# Mutating a minibinder against CspA

The target is the cold shock-like protein CspA from Alphaproteobacteria.

Target sequence: MAKGEVRWFNYKKGYGFISQDGQEENDVFVHISAVKASGITKLQEGQKVEYEIKEQKNGKMAAENLKTSE

Starting binder sequence: SFFDESSLSPRARLFWDAFEFIYDEELRSGRVRDPARASRIYERFERRFAELVRRGEDSESALREFIDEFIDELLQ

The predicted pose of the binder on its target:
């Protein structure tokens, strides 16, 4: 599992990004569908998360199987 | 394509990938009712993205606004 920190998440639009050590080019896209499927009600800016990076059918990468940690 | 995807900055590349992911996900999920309309919206926003990058107007805030507007129009 990868580890990161929620950079921001836009609940009205249903997407956001997870940061790895502040390197913008390494940010990982996350869609609200993956958040809901992980059983997470709300992602907070700065929240530490563990996740898997999965290739979608369109070839783009996104975070899935998220777990929150304190 | 209206621009060379391989030449995008890391930020622009990240948001381009997000744009494409969102389009495919909304089609796959059935939240988009009219694929032909969605395709026309996609093409219009593809041209907007190319213009943003060409003018160097691809700040994070501009790219976030671009994505947000795309979602709004796509799901009308």
């Amino acid at each position: 599992m990868a580890k990161g920190e929620v950079r921001w998440f836009n609940y009205k639009k249903g997407y956001g990004f997870i940061s790895q050590d502040g390197q913008e080019e390494n940010d990982v896209f996350v869609h609200i569908s993956a958040v809901k499927a992980s059983g997470i009600t709300k992602l907070q800016e700065g929240q530490k998360v563990e996740y898997e990076i999965k290739e979608q059918k369109n070839g783009k990468m996104a975070a899935e199987n998220l777990k929150t940690s304190e | 394509s209206f621009f060379d995807e391989s030449s995008l900055s890391p930020r622009a590349r990240l948001f381009w990938d997000a744009f494409e992911f969102i389009y495919d996900e909304e089609l796959r999920s059935g939240r988009v009712r009219d694929p032909a309309r969605a395709s026309r919206i996609y093409e219009r926003f593809e041209r907007r993205f190319a213009e943003l990058v060409r003018r160097g107007e691809d700040s994070e805030s501009a790219l976030r606004e671009f994505i947000d507007e795309f979602i709004d129009e796509l799901l009308q």

Every verdict on binding, like every structure, comes from prediction rather than measurement.

## Arg13Gln, Glu20Tyr and Asp68Ile

Is a binder with glutamine in place of Arg13, tyrosine in place of Glu20 and isoleucine in place of Asp68 predicted to bind worse? Yes, far worse, with no reliable placement on the target. Arg13 has no steady contact, but Glu20 forms a salt bridge with target Lys60, and Asp68 rests against target Lys13 and hydrogen-bonds to target Tyr15. Losing those polar links may hurt, though the mutations cannot be judged separately.

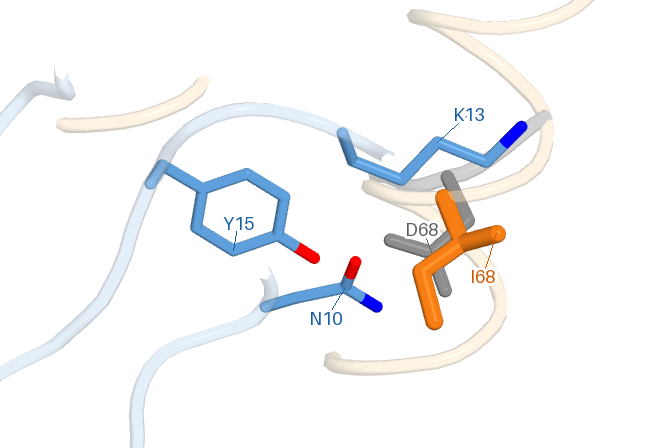
Isoleucine (orange) in place of Asp68 (gray), with target Asn10, Lys13 and Tyr15 in blue. The close-ups each come from a single predicted structure, whose polar contacts are dashed; the text counts only contacts that most of the models share.

## Asp17Gly

What comes of glycine in place of Asp17? A predicted improvement, making this mutant the parent sequence for what follows. Aspartate forms a salt bridge with target Lys60, which glycine only grazes. Glycine also tends to destabilise helices, and the contacts do not explain the gain.

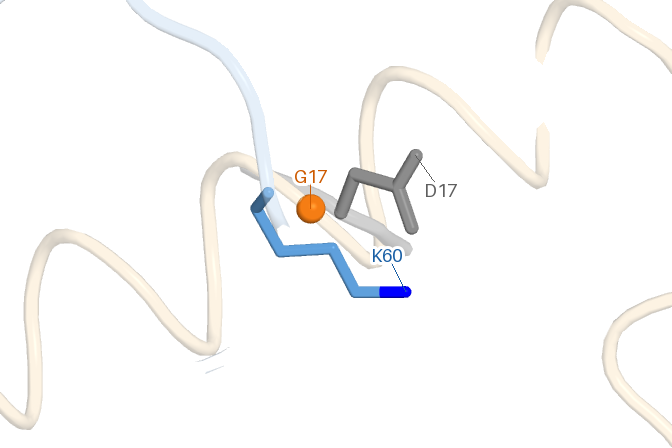
Glycine in place of Asp17, beside target Lys60.

## Glu20Gln, Ile22Trp and Asp68Phe

How would you characterise glutamine in place of Glu20, tryptophan in place of Ile22 and phenylalanine in place of Asp68? Very unfavourable: predicted binding suffers badly, and no trustworthy complex emerges. Glu20 is by now marginal, but Ile22 sits against target Tyr15 and Phe29, where tryptophan may be too large. Phenylalanine also cannot keep Asp68's hydrogen bond.

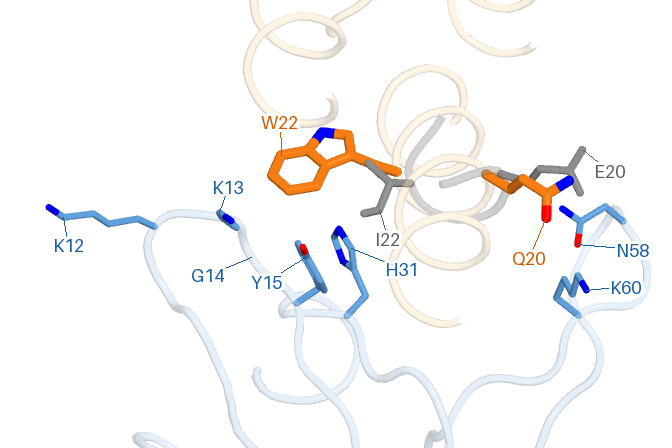
Tryptophan in place of Ile22 and glutamine in place of Glu20, with target Tyr15, His31 and Lys60.

## Phe21Arg

How would you sum up arginine in place of Phe21? Reduced binding is predicted. From helix 1, phenylalanine lies against target Phe29, His31, Gln56 and Ala62. Arginine loses His31, and binder Asp68 loses its hydrogen bond to target Tyr15. This partly nonpolar patch probably prefers a hydrophobic partner.

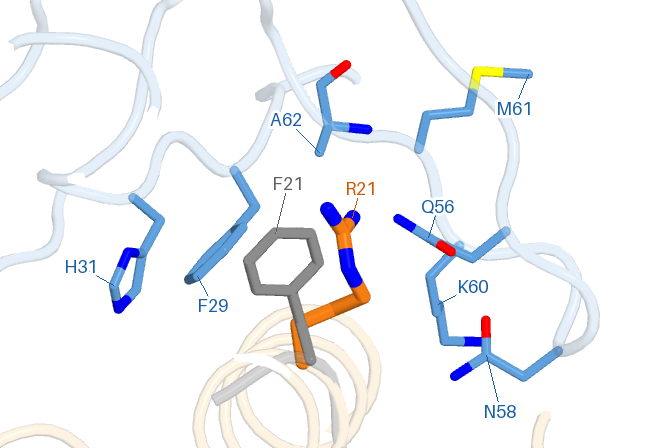
Arginine in place of Phe21, among target Phe29, His31, Gln56 and Ala62.

## Ser6Ala and Glu73Leu

With alanine in place of Ser6 and leucine in place of Glu73, is the binder expected to attach better? No, about as before, so the parent sequence stays. Position 6 lies in a loop and position 73 in helix 3, and neither steadily touches the target before or after.

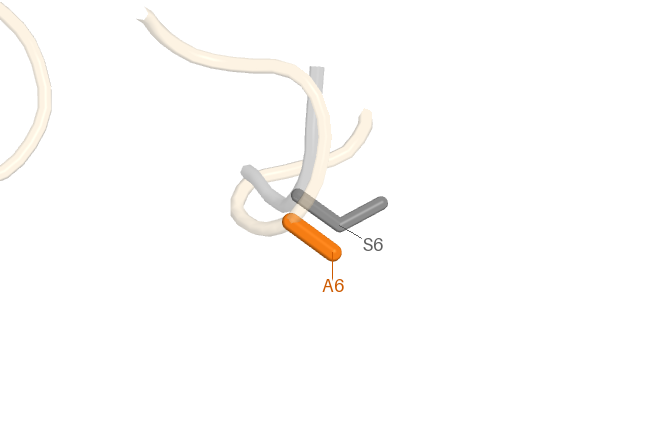
Alanine in place of Ser6, with no target residue nearby.

## Glu5Leu, Ile22Gln and Ile71Trp

Will leucine in place of Glu5, glutamine in place of Ile22 and tryptophan in place of Ile71 worsen predicted binding? Yes, greatly, leaving the binder's position uncertain. Leucine cannot keep Glu5's salt bridge with target Lys60, glutamine brings polarity to an aromatic patch, and tryptophan may crowd Ile71's seat against target Lys13 and Tyr15. Any of these could contribute.

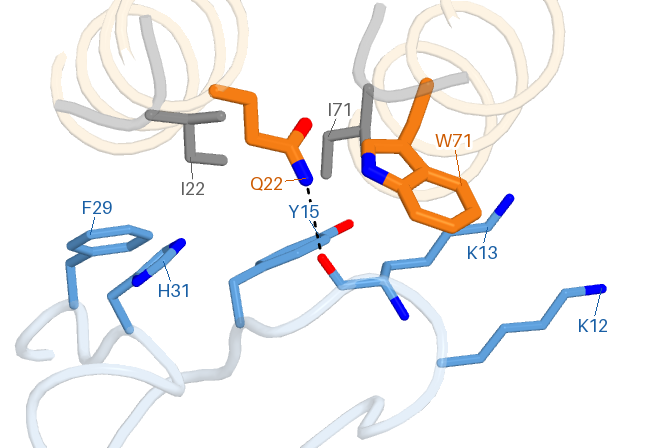
Glutamine in place of Ile22 and tryptophan in place of Ile71, with target Lys13, Tyr15 and Phe29.

## Ala18Trp and Asp24Thr

What is the outcome of tryptophan in place of Ala18 and threonine in place of Asp24? A large predicted reduction, without a dependable bound structure. Ala18 fits against target Phe29, perhaps leaving no room for a double ring. Threonine may also miss Asp24's hydrogen bond to target Asn58.

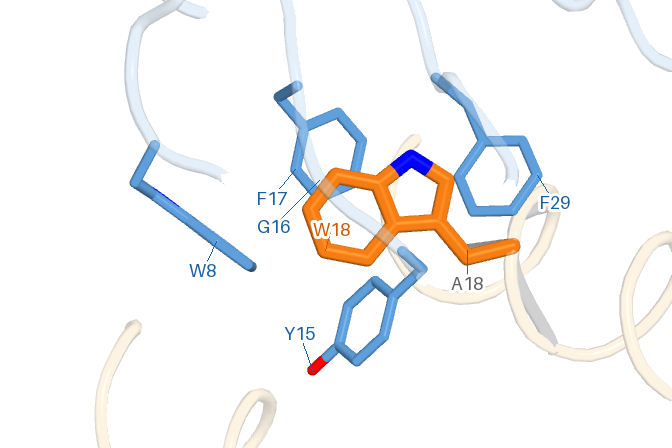
Tryptophan in place of Ala18, overlaid on the earlier pose, with target Trp8, Tyr15, Phe17 and Phe29.

## Glu26Asp and Ile71Glu

What effect do aspartate in place of Glu26 and glutamate in place of Ile71 have? A strongly unfavourable one on predicted binding, and the mutant finds no convincing placement. Glu26 only brushes target His31, whereas Ile71 covers target Lys13 and Tyr15. Putting charge into that packing is the likelier cause, though it is not tested alone.

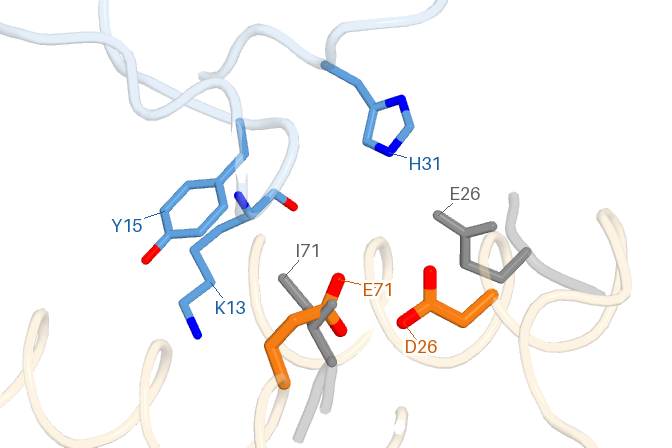
Glutamate in place of Ile71 and aspartate in place of Glu26, with target Lys13, Tyr15 and His31.

## Phe21Ile, Ile41Val and Ile67Leu

What, in short, follows from isoleucine in place of Phe21, valine in place of Ile41 and leucine in place of Ile67? Enhanced predicted binding, and all three enter the parent sequence. Ile21 keeps target Phe29 and Gln56 while trading His31 and Ala62 for Lys60, against which binder Glu20 now also rests. Leu67 retains target Tyr15, and position 41, in helix 2, stays out of contact. A better hydrophobic fit is plausible, but no single mutation can take the credit.

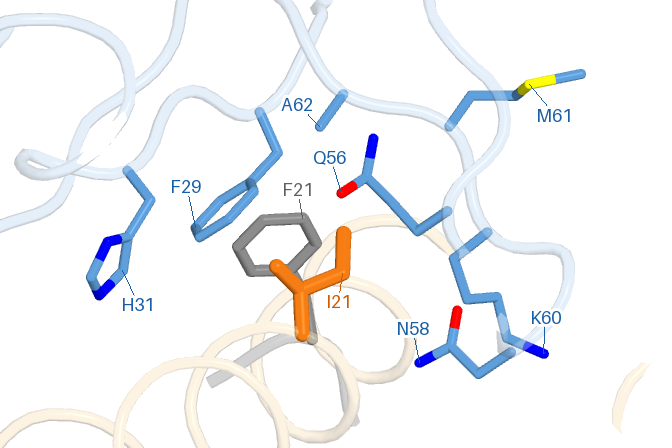
Isoleucine in place of Phe21, among target Phe29, His31, Gln56 and Lys60.

## Arg11Tyr and Leu67Val

Does the binder attach better with tyrosine in place of Arg11 and valine in place of Leu67? No, it is predicted to attach less well. Arginine's salt bridge with target Glu24 gives way to hydrogen bonds with target Arg7 and Asp27, while the shorter valine scarcely reaches target Tyr15. Binder Pro10 and Glu20 lose packing too, and new aromatic contacts for binder Phe15 and Ala18 apparently do not compensate.

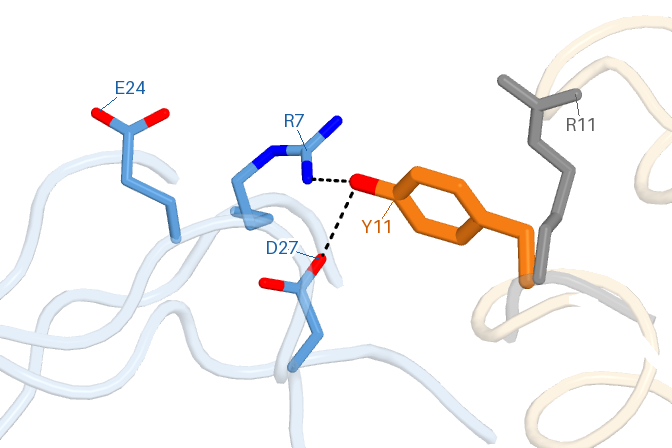
Tyrosine in place of Arg11, near target Arg7, Glu24 and Asp27.

## Glu20Gln

Is the mutant with glutamine in place of Glu20 expected to bind worse? No, about equally, and it is not kept. Packing against target Lys60 fades to a light touch on it and Asn58, while binder Glu26 gains a hydrogen bond to target His31. The charge at position 20 seems dispensable here.

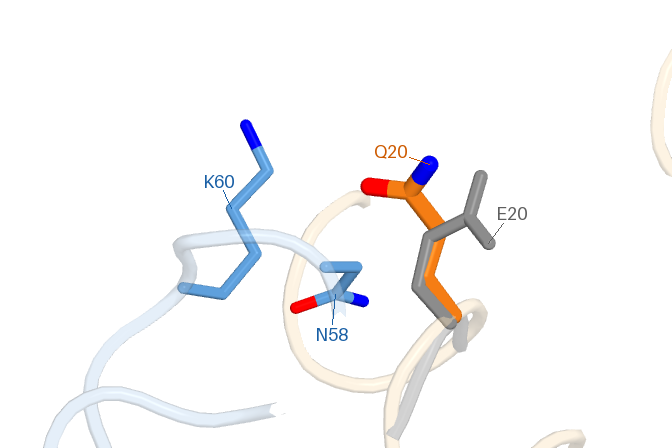
Glutamine in place of Glu20, near target Asn58 and Lys60.

## Trp16Tyr and Glu20Gln

What results from tyrosine in place of Trp16 together with glutamine in place of Glu20? A reduction in predicted binding. Position 16 loses its faint contact with target Lys60, and binder Glu25 loses a hydrogen bond to target Ser33. Since the glutamine alone is neutral, suspicion falls on the tyrosine or the combination.

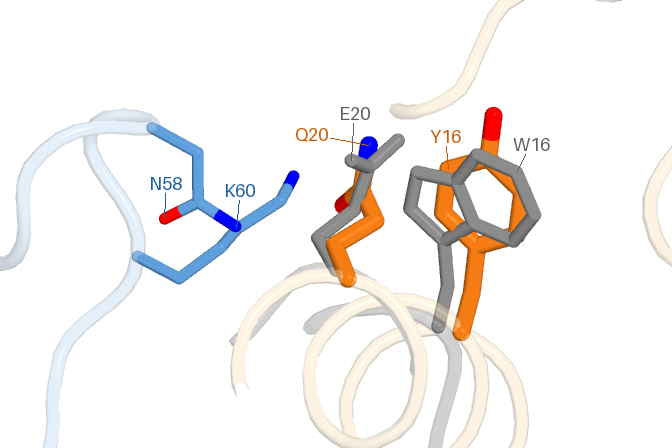
Glutamine in place of Glu20 and tyrosine in place of Trp16, with target Asn58 and Lys60.

## Phe15Trp and Glu26Ala

How would you describe tryptophan in place of Phe15 and alanine in place of Glu26? Favourable: predicted binding improves, and this mutant becomes the parent sequence. Phenylalanine reaches only target Phe17, whereas tryptophan spans target Trp8, Tyr15 and Phe17. Alanine gives up a slight touch on target His31, and binder Glu60 swaps a hydrogen bond to target Trp8 for a salt bridge with target Arg7. Broader aromatic packing may explain the gain, although tryptophan is not tested alone.

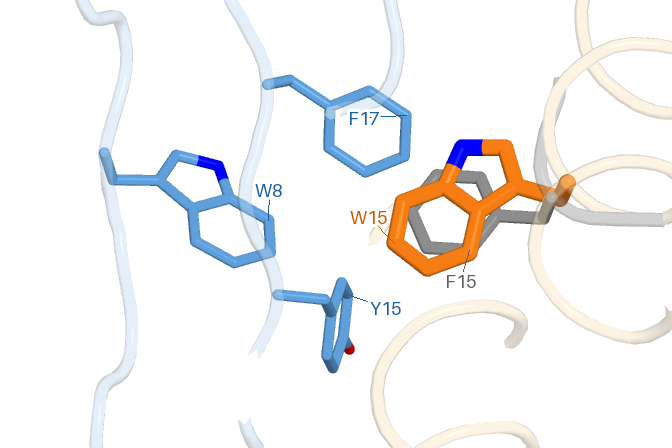
Tryptophan in place of Phe15, with target Trp8, Tyr15 and Phe17.

## Leu67Lys

What is the consequence of lysine in place of Leu67? Sharply reduced predicted binding, with no credible arrangement of the complex. Leucine lies against target Tyr15, as isoleucine does earlier. Lysine probably fails because its charge is costly to withdraw from water.

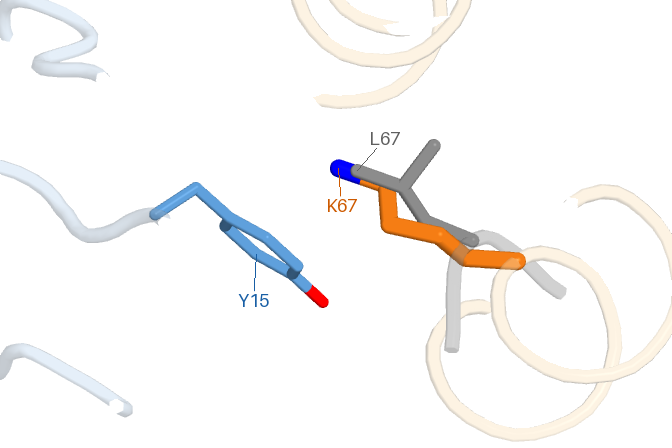
Lysine in place of Leu67, beside target Tyr15.

## Pro10Arg, Glu60Asp and Ile71Ser

Could you say whether arginine in place of Pro10, aspartate in place of Glu60 and serine in place of Ile71 help the binder attach? No, predicted attachment is far poorer. Position 10 leaves target Glu25, the shorter aspartate loses target Arg7, and serine hardly meets target Lys13 and Tyr15. Binder Arg11 also loses its salt bridge, so the damage may be cumulative.

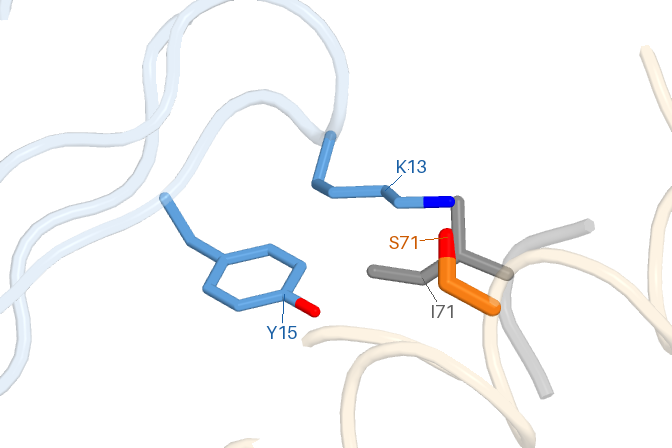
Serine in place of Ile71, near target Lys13 and Tyr15.

## Ala18Arg, Glu20Leu and Glu60Asp

Are arginine in place of Ala18, leucine in place of Glu20 and aspartate in place of Glu60 going to weaken predicted binding? Yes, severely. The binder shifts, and position 18 leaves target Phe29 for Trp8 and Phe17, pairing with target Asp27 but approaching the like charge of target Arg7. Positions 20 and 60 lose their contacts. Arginine may simply not fit where alanine sits.

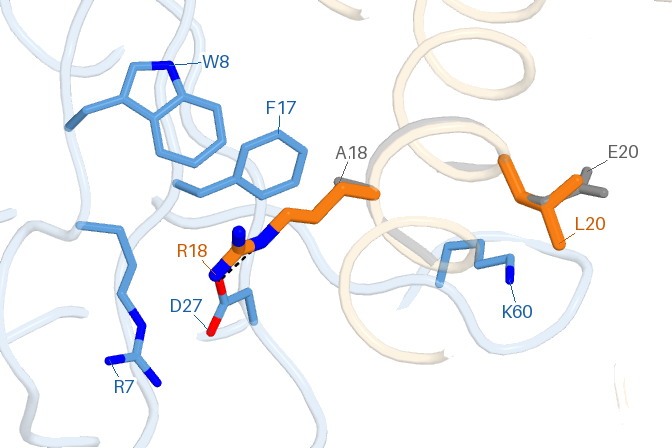
Arginine in place of Ala18 and leucine in place of Glu20, with the old binder overlaid on the new pose, near target Arg7, Trp8, Phe17, Asp27 and Lys60.

## Arg47Glu

What happens with glutamate in place of Arg47? No meaningful shift in predicted binding, so the parent sequence stands. Neither side chain engages the target from helix 2, which probably explains why reversing the charge matters so little.

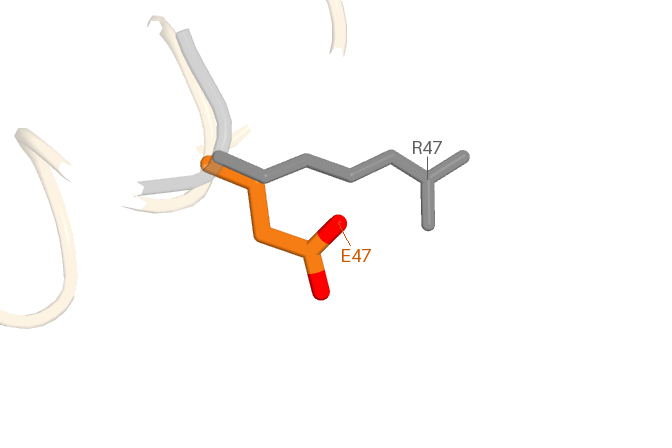
Glutamate in place of Arg47, with no target residue nearby.

## Arg28Trp

How would you judge tryptophan in place of Arg28? Neutral: predicted binding is essentially unaltered, and the mutation is not kept. Tryptophan removes a positive charge near target Lys57 but makes no steady contact. Binder Glu25 gains a hydrogen bond to target Ser33 while binder Asp24 loses one to target Asn58, so the changes may cancel.

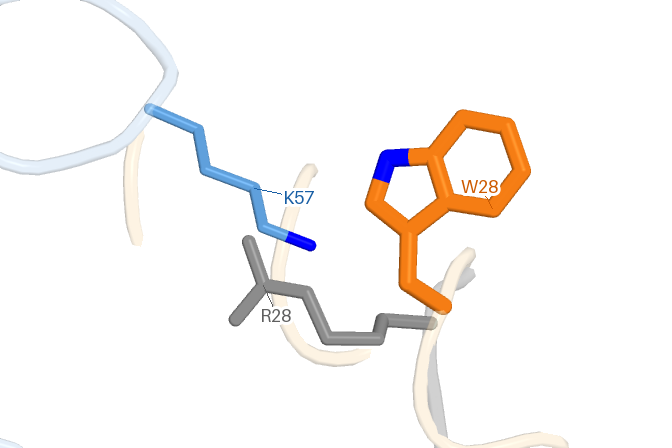
Tryptophan in place of Arg28, near target Lys57.

## What CspA wants from a binder

The best design carries Trp15, Gly17, Ile21, Ala26, Val41 and Leu67. It has a confidently modelled interface and is predicted to bind far better than the start.

Final sequence: SFFDESSLSPRARLWWGAFEIIYDEALRSGRVRDPARASRVYERFERRFAELVRRGEDSESALREFLDEFIDELLQ

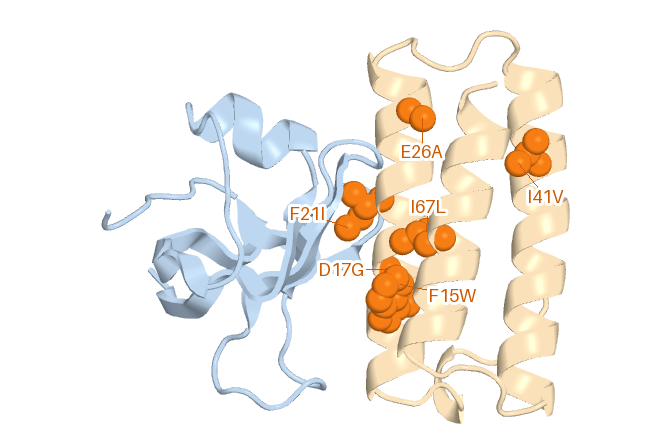
The final complex, with the target pale blue, the binder pale orange and the changed side chains as orange spheres.

The predictions favour hydrophobic side chains from helices 1 and 3 covering the target's aromatic Trp8, Tyr15, Phe17 and Phe29. On the binder, that means a broad ring at 15, a small residue at 18, and leucine or isoleucine at 14, 21, 22, 67 and 71. Most of these preferences are inferred from combined mutations, and that for Leu14 from contacts alone.

Around this core, the favoured design pairs binder Arg11 with target Glu24, binder Glu60 with target Arg7, binder Asp68 with target Tyr15, and binder Asp72 with target Lys13. Not every salt bridge is needed, since glycine outperforms aspartate at binder position 17.

The predictions argue against positive charge at binder positions 21 and 67. Less directly, they disfavour bulk at 18, tryptophan or polar residues at 22 and 71, shortening Leu67, and hydrophobic replacements for Asp68.